# Nanobody mutations against a Penicillium Ndc10 domain-containing protein

The binder, a nanobody, covers a largely helical surface on an Ndc10 domain-containing protein from Penicillium. This surface combines a hydrophobic patch with neighbouring basic and acidic side chains. All structures and effects reported here are computed, and real binding may differ.

Target sequence: MQQASSIALGTTRADLAGFAMEQYLQWNQMKRTHNFFPHGTSFIPTWLLRYNIIERMGVARPPFSALIVLLNQYQDIPLVNQFIFPELMAMKNRALDLDRHALYSYCEQLISWEEEI

Starting nanobody: QVQLVESGGGLVQAGGSLRLSCAASGFTYKLTFMHWYRQAPGKEREWVAAILWRSGATHYADSVKGRFTISRDNAKNTVYLQMNSLKPEDTAVYYCNVQTWGGSSSNSDYWGQGTQVTVSA

Predicted starting complex, target first:
Amino acid sequence: MQQASSIALGTTRADLAGFAMEQYLQWNQMKRTHNFFPHGTSFIPTWLLRYNIIERMGVARPPFSALIVLLNQYQDIPLVNQFIFPELMAMKNRALDLDRHALYSYCEQLISWEEEI
Amino acid sequence: QVQLVESGGGLVQAGGSLRLSCAASGFTYKLTFMHWYRQAPGKEREWVAAILWRSGATHYADSVKGRFTISRDNAKNTVYLQMNSLKPEDTAVYYCNVQTWGGSSSNSDYWGQGTQVTVSA
């Protein structure tokens, strides 16, 4: 039971839950289409970092659910529509059991693709 | 296998600045998450800032946003926490944390021993 950590100086347990909820909501509301991500800071790395933070707080979505949130915003990208989605479809029910390492691997592929263009 | 050495803590007056360093060895440059946490006496450990090593993306706790900056130096395998406009409330032991993605499904979470920061009024 390691999740009862204080996030701020003098924080009560209600404040910890409130902070975690706020971080989850901010992550869940991230949109790719905004150009507030200047050169050197892009959507996927920021999205993934924030996922990591809420995962450590114990409030993240399961990896497959989180992956779908991300990929839904990248449906136009050939890597996604021609490679990643077909691969996930081929997994059928096994996709539901994807762990965080699989999520991170897909994120790495997308980040690598962006860095190469 | 990952080794972390924090440095740069000390005593400073309110309004002053310190730069913490975390020298890391034995990790890969794939998806590596580096965090700073802090813990004041009698309080629970709290998250302060994070950086995704590969891209340099950062995120901060609200209590330090605008005053603290996390950064990295690829050549030195070192993460920094620049702390400006320090307040007595920032007094704590600061811990570097590295979470690596390396193929193991279980434990990739490494902690340094901590460095004391004391901010006097």
């Amino acid at each position: 039971m390691q999740q009862a950590s204080s996030i701020a100086l003098g924080t009560t347990r209600a404040d910890l839950a409130g902070f975690a909820m706020e971080q989850y909501l901010q992550w869940n509301q991230m949109k790719r289409t905004h150009n507030f991500f200047p050169h050197g800071t892009s959507f996927i790395p920021t999205w993934l970092l924030r996922y990591n933070i809420i995962e450590r707080m114990g409030v993240a979505r399961p990896p497959f659910s989180a992956l779908i949130v991300l990929l839904n915003q990248y449906q136009d990208i050939p890597l996604v529509n021609q490679f990643i989605f077909p691969e996930l479809m081929a997994m059928k029910n096994r996709a539901l059991d994807l762990d965080r390492h699989a999520l991170y691997s897909y994120c790495e592929q997308l980040i690598s693709w962006e860095e190469e263009i | 296998q990952v080794q972390l050495v924090e440095s740069g803590g000390g005593l400073v007056q309110a309004g002053g600045s310190l730069r913490l360093s975390c020298a890391a060895s034995g990790f890969t440059y794939k998806l590596t998450f580096m965090h700073w946490y802090r813990q004041a006496p009698g309080k629970e450990r709290e998250w302060v800032a994070a950086i995704l090593w590969r891209s340099g993306a950062t995120h901060y706790a609200d209590s330090v946003k605008g005053r603290f900056t996390i950064s990295r130096d690829n050549a030195k395998n070192t993460v920094y926490l620049q702390m400006n406009s320090l307040k007595p409330e920032d007094t704590a032991v600061y811990y570097c944390n590295v979470q690596t993605w390396g193929g193991s499904s279980s434990n990739s979470d490494y902690w340094g021993q901590g460095t004391q920061v004391t901010v006097s009024a």

Residues are numbered sequentially along each chain, without an antibody numbering scheme. The hydrophobic patch comprises target Pro45, Leu48, Leu49 and Ile53 and is covered largely by the binder's CDR1 and CDR2 loops. Beside it, target Asn52 and Arg56 meet polar binder side chains, while CDR3 reaches target His101 and Tyr104. All mutations are in the binder, and each mutant is built on and compared with the incumbent, the best design up to that point.

## The CDR loops and the target helices

G103S adds a small polar side chain at a CDR3 glycine with no stable target contact. The mutant is expected to be a stronger binder and becomes the incumbent. Ser103 makes no stable contact either, although framework Glu44 now touches target Ala8. The contacts do not explain the gain, which may reflect a less flexible loop.

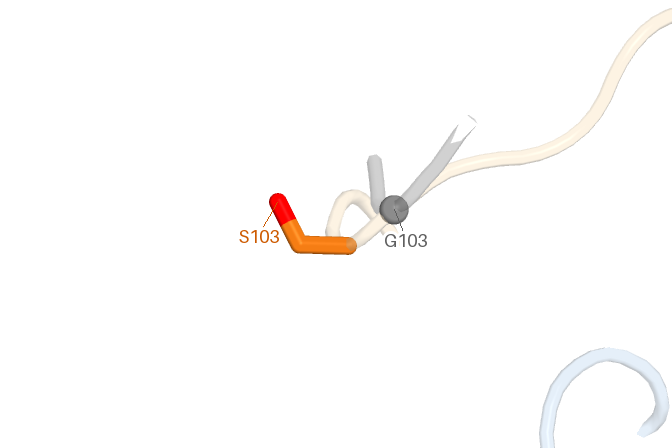
The site of G103S, with no target residue near enough to draw; close-ups show old side chains in gray, new ones in orange and target residues in blue. Throughout, dashed lines are the polar contacts of just the one model drawn; a bond that most other predictions lack is treated as absent in the text.

F33L+I51F+D109E alters all three CDRs. Phe33 rests against target Leu48, Leu49, Asn52 and Tyr104, Ile51 grazes target Leu49, and Asp109 forms a salt bridge with target Arg56. The combination is predicted to impair binding severely and is dropped. No reliable binding mode emerges. Loss of the central aromatic ring is a plausible cause, but the mutations cannot be separated.

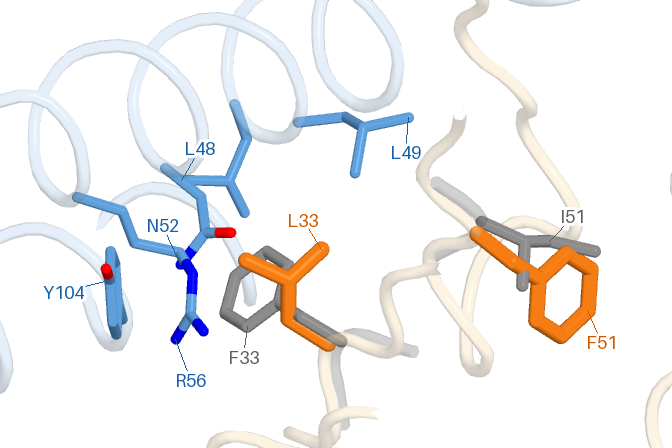
F33L and I51F laid onto the earlier pose, with target Leu48, Leu49, Asn52, Arg56 and Tyr104.

In R54E+N97D+D109P, the original Arg54 pairs with target Glu108 and Glu115 and also contacts target Ile111 and Ser112. Asn97 hydrogen-bonds to target Arg56, with which Asp109 forms its salt bridge. This mutant is a poorer predicted binder and is not kept. Asp97 gains a salt bridge to target Arg56, but Glu54 and Pro109 make no lasting contacts. Placing an acid near the target glutamates and removing another from the target arginine may both contribute.

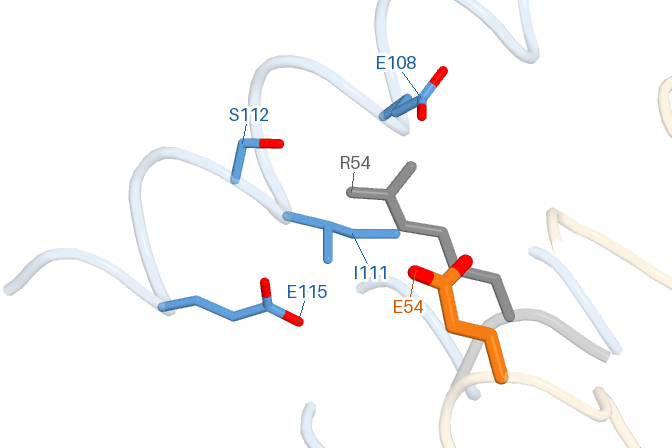
R54E beside target Glu108, Ile111, Ser112 and Glu115.

G102L+S108A makes CDR3 more hydrophobic, at a glycine that brushes target His101 and a serine without a stable contact. The pair is expected to reduce affinity, so the incumbent stands. Leu102 still only brushes target His101, Ala108 engages nothing, and binder Glu44 loses target Ala8. The cause is unclear, though a change in loop shape is possible.

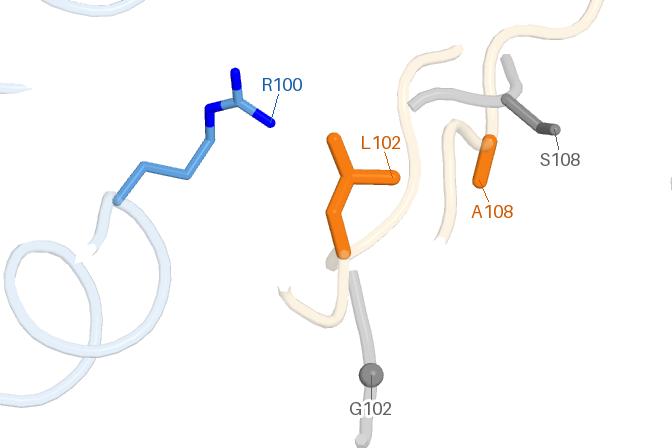
G102L and S108A near target Arg100, with the old binder laid onto the new pose.

## Around target Pro45, Asn52 and Arg56

A57H puts an imidazole ring where a CDR2 methyl group lies against target Pro45. The mutant is expected to be a much weaker binder and is discarded. It has no dependable placement on the target, which suggests that the space beside the proline is too tight for a ring.

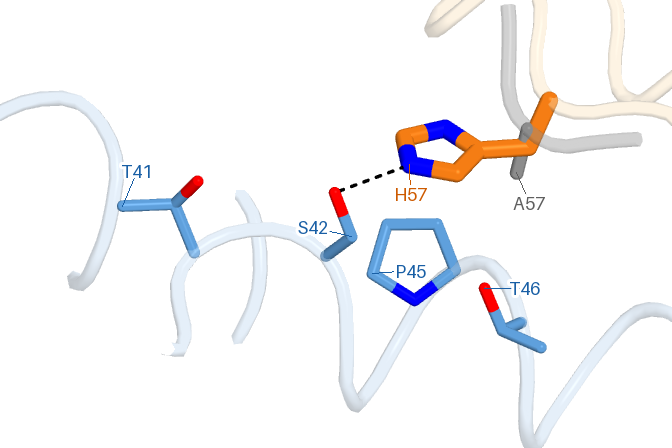
A57H with target Thr41, Ser42, Pro45 and Thr46.

Q99Y replaces the CDR3 glutamine that hydrogen-bonds to target Asn52 and Arg56. It is predicted to be very harmful and is not retained. Tyr99 lies against target Asn52, Arg100 and Tyr104 and hydrogen-bonds to target Arg100, but both original hydrogen bonds are gone. The bulky ring probably fits this polar site poorly despite its new contacts.

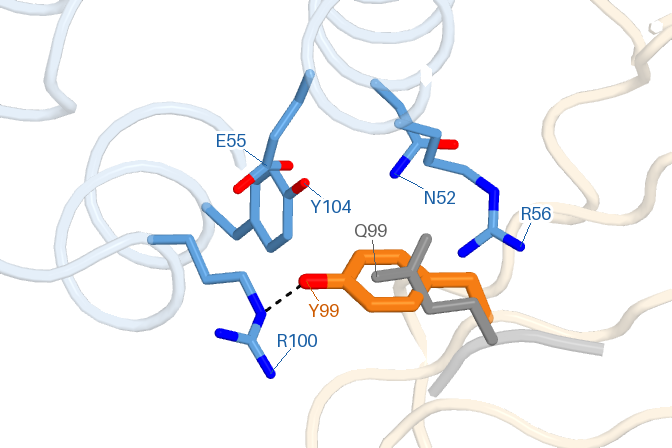
Q99Y among target Asn52, Glu55, Arg56, Arg100 and Tyr104.

Q99D exchanges the same glutamine, with its bonds to target Asn52 and Arg56, for a shorter, acidic residue. The mutation is expected to enhance affinity and is carried forward. Asp99 keeps the hydrogen bond to target Asn52 and forms salt bridges with target Arg56 and Arg100. A compact carboxylate appears to suit this basic site, even with the like charge of target Glu55 nearby.

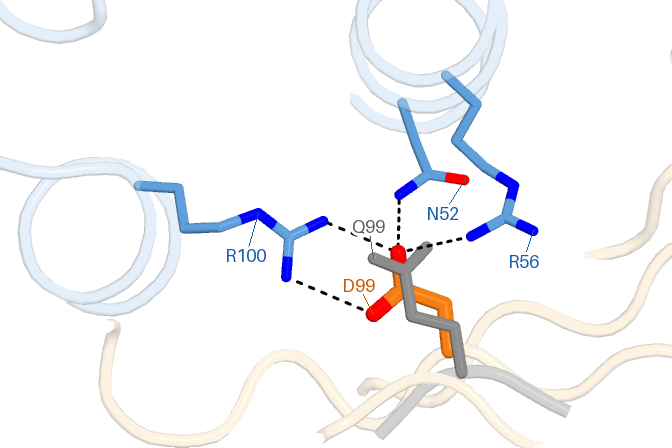
Q99D with target Asn52, Arg56 and Arg100.

F33W enlarges the CDR1 ring that covers target Leu48, Leu49, Asn52 and Tyr104. The result is a poorer predicted binder, and Phe33 stays. Trp33 contacts target Pro45 and Leu49 and hydrogen-bonds to the proline's backbone, while the nanobody shifts and its His35 loses target Asn52 and Arg56. The indole seems to fit only by displacing the binder from the polar centre.

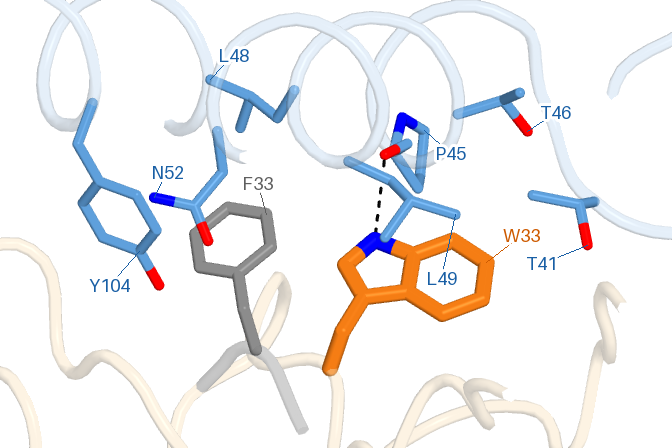
F33W with target residues including Pro45, Leu48, Leu49, Asn52 and Tyr104.

## CDR2 and the centre of the interface

R54Y+S104T changes the arginine that binds target Glu108, Ser112 and Glu115, along with a CDR3 serine that has no regular partner. Predicted binding is essentially unchanged, and the incumbent remains. Tyr54 leans on target Ile111 and hydrogen-bonds to target Glu115, while Thr104 stays unengaged. Packing and a neutral hydrogen bond can apparently stand in for the salt bridges.

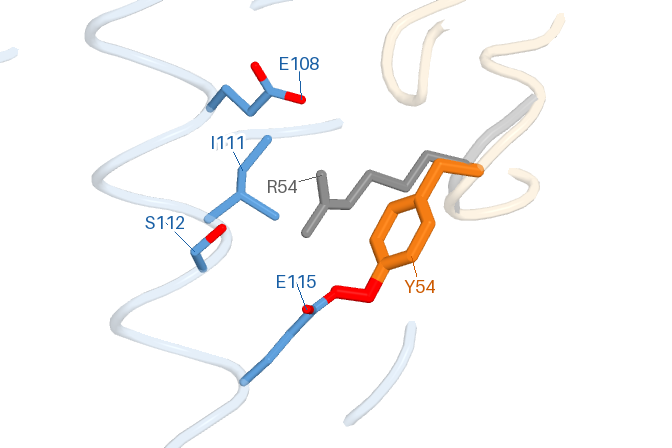
R54Y beside target Glu108, Ile111, Ser112 and Glu115.

F33L+I51E+D99T replaces the ring on the target's hydrophobic patch, the isoleucine that skims target Leu49, and the aspartate bound to target Asn52, Arg56 and Arg100. A far weaker binder is expected, and the mutant is set aside. No credible pose is found. Reduced packing, a charge at a probably inward-facing position and loss of the carboxylate could each be responsible.

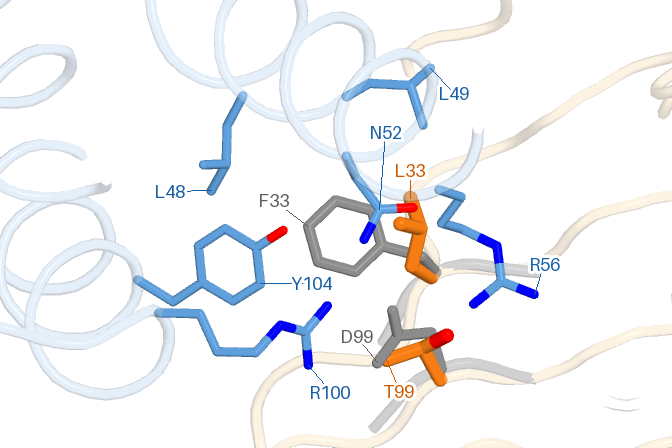
F33L and D99T laid onto the earlier pose, with target Leu48, Leu49, Asn52, Arg56, Arg100 and Tyr104.

S55L substitutes leucine for a CDR2 serine that touches target Pro45. It is predicted to be harmless but offers no advantage, and is not adopted. Leu55 still touches the proline. Binder Trp101 gains target Leu48, Tyr51 and Glu55, whereas binder Arg54 loses target Ser112 and Glu115 and binder Phe33 loses target Tyr104. These changes may roughly cancel.

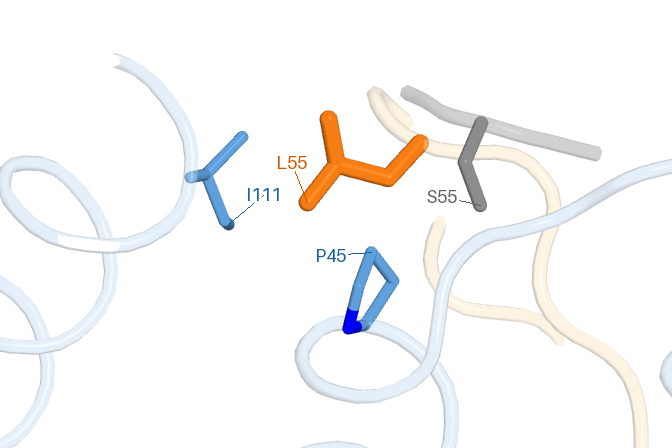
S55L with target Pro45 and Ile111.

A57F places a nonpolar ring at the alanine adjoining target Pro45. This mutation is expected to reduce affinity sharply, and alanine is retained. As with histidine, the binder finds no convincing pose. The shared outcome of a polar and a nonpolar ring points to size as the limit.

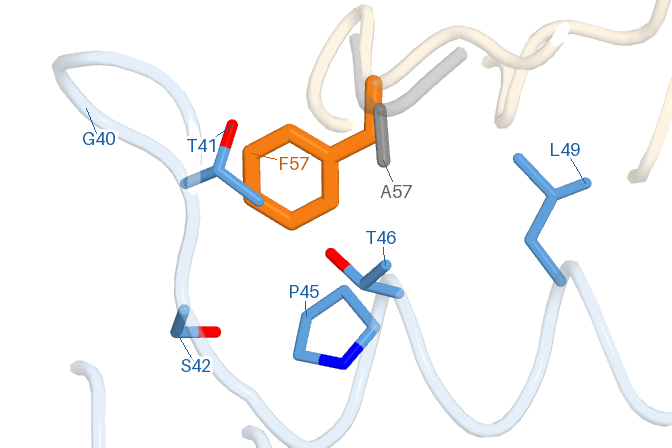
A57F with target residues including Thr41, Pro45, Thr46 and Leu49.

N97P+D99L removes two polar side chains that engage target Arg56; Asp99 also binds target Asn52 and Arg100. The mutant is a much poorer predicted binder and is rejected. It docks differently, with Leu99 against target Thr33 and His34 and backbone hydrogen bonds to target Asn35 and Phe36. The original site is probably disfavoured by the lost polar groups, by proline distorting the base of CDR3, or by both.

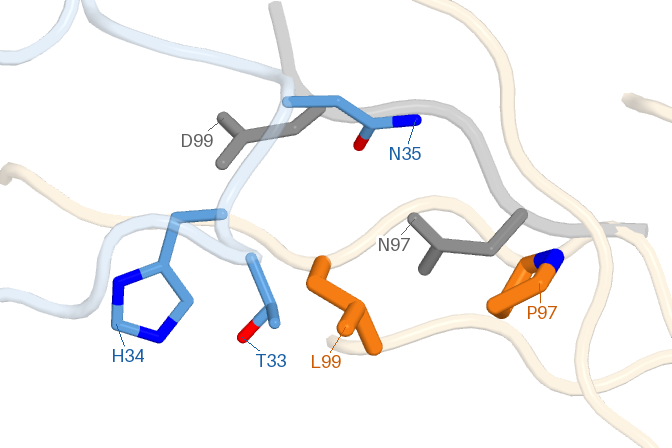
N97P and D99L with target Thr33, His34 and Asn35, the old binder laid onto the new pose.

## The rim and target Arg100 and His101

W53L+S108Y changes a CDR2 tryptophan with no persistent target contact and a CDR3 serine that, in this incumbent, hydrogen-bonds to target Arg100. Together they are predicted to improve binding, and both are kept. Neither new side chain holds a target contact, although binder Lys30 now rests on target Glu108. The benefit may be indirect and cannot be assigned to either mutation.

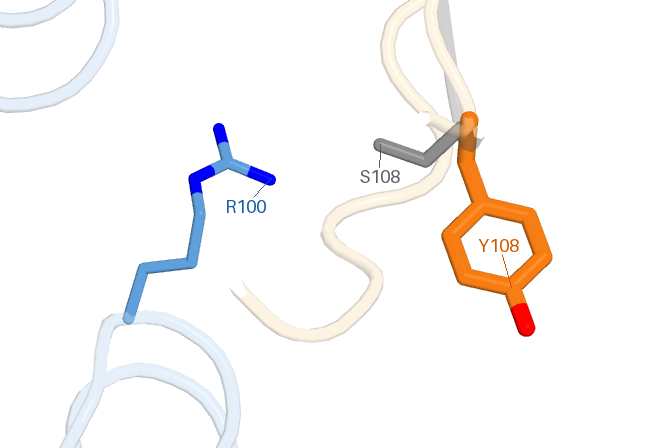
S108Y near target Arg100.

S106G removes a CDR3 side chain that lacks a stable partner. The mutant is expected to bind about as well as the incumbent and does not replace it. Gly106 is likewise unengaged, while binder Lys30 loses target Glu108 and binder Lys43 loses target Thr11. Those peripheral contacts seem to matter little.

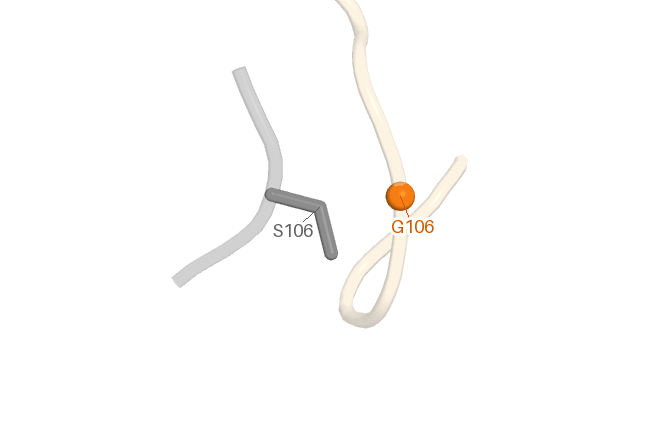
The site of S106G, with no target residue within drawing range.

T100I+G102S+S106G combines that mutation with two others in CDR3. Of the original residues, only Gly102 holds a contact, a backbone hydrogen bond to target Arg100. This is a better predicted binder and becomes the incumbent. Ile100 has no stable contact, and Ser102 and Gly106 merely graze target His101. Elsewhere, binder Glu44 gains target Thr12, binder Arg54 packs against target Glu108, and binder Trp47 trades target Phe19 for Gln23. Since S106G alone is neutral, one or both of the other mutations are probably needed, perhaps to adjust loop shape.

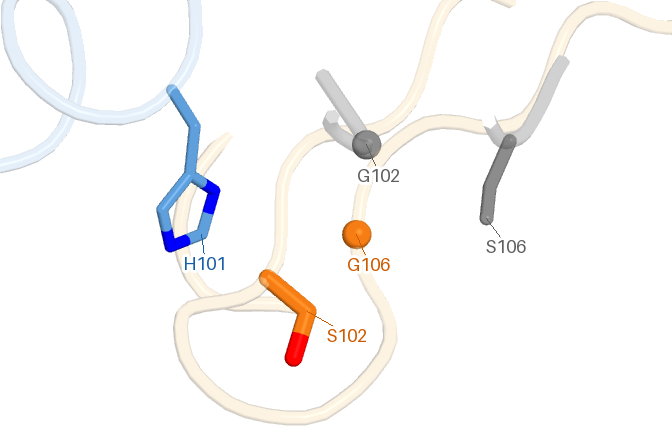
G102S and S106G near target His101, with the old binder laid onto the new pose.

N97I+S103D+G106N replaces the asparagine bonded to target Arg56 and two residues in light contact with target His101. The set is predicted to be neutral and is not carried forward. Ile97 only skims target Arg56, and binder Asp99 loses its salt bridge to that arginine. Asp103 makes a backbone hydrogen bond with target His101, while Asn106 has no partner. The new bond may offset the losses, or the network around the arginine may have some redundancy.

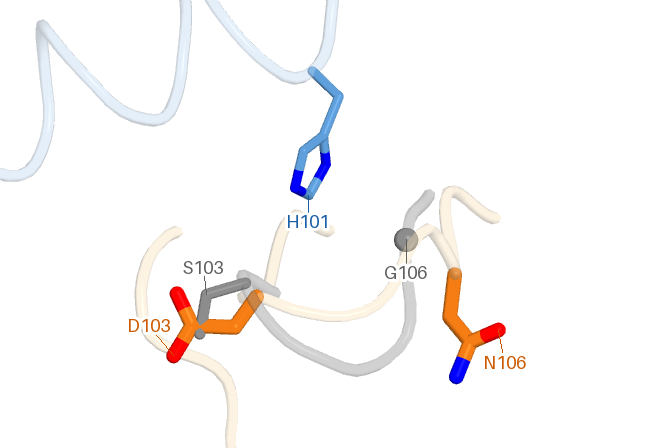
S103D and G106N beside target His101.

K30R+D99N+N107T alters the lysine resting on target Glu108, the aspartate bound to target Asn52, Arg56 and Arg100, and an asparagine bonded to target Arg100. No appreciable change in affinity is expected, and the incumbent stays. Arg30 adds a salt bridge to target Glu108, and Thr107 preserves the contacts with target Arg100. Asn99 keeps only the hydrogen bond to target Asn52. Either the new salt bridge compensates, or compact polar shape matters more than charge at position 99.

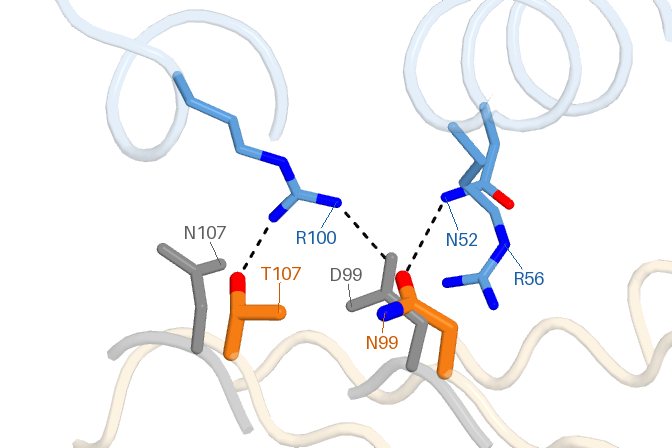
D99N and N107T with target Asn52, Arg56 and Arg100.

## The resulting interface

The best design carries W53L+Q99D+T100I+G102S+G103S+S106G+S108Y. It is expected to be a much stronger binder than the starting nanobody, and its interface is modelled with confidence.

Final nanobody: QVQLVESGGGLVQAGGSLRLSCAASGFTYKLTFMHWYRQAPGKEREWVAAILLRSGATHYADSVKGRFTISRDNAKNTVYLQMNSLKPEDTAVYYCNVDIWSSSSGNYDYWGQGTQVTVSA

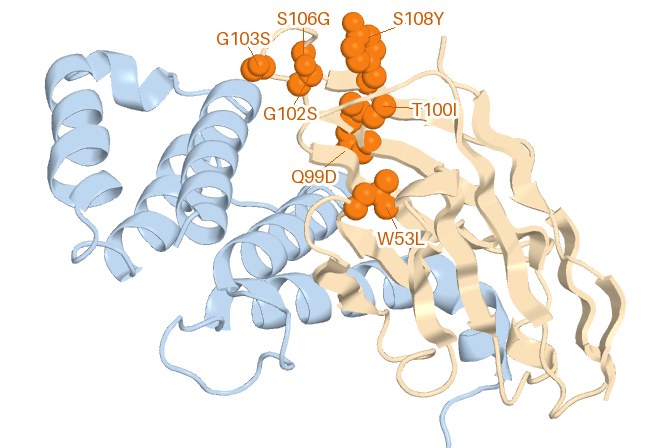
The final complex, with the target in pale blue, the binder in pale orange and side chains that differ from the start as orange spheres.

The predictions favor a close fit over the target's hydrophobic patch. Binder position 33 suits phenylalanine, which covers target Leu48, Leu49 and Tyr104; tryptophan fares worse, and leucine appears only in unsuccessful combinations. Position 57 should stay small beside target Pro45, whereas position 55 accepts leucine. Binder Trp47, Ala50, Leu52, His59 and Trp101 supply further packing, though their importance is untested.

At target Asn52, Arg56 and Arg100, the predictions favor a compact polar residue at binder position 99, with aspartate the best supported, flanked by His35, Tyr37, Asn97 and Asp109. Toward target Glu108 and Glu115, position 54 accommodates arginine or tyrosine, and an acid is a doubtful choice. Several predicted gains come from loop residues with little target contact, so these positions are worth varying. The main things to avoid are rings at positions 57 and 99, extra bulk at position 33, and nonpolar replacements at positions 97 and 99 together.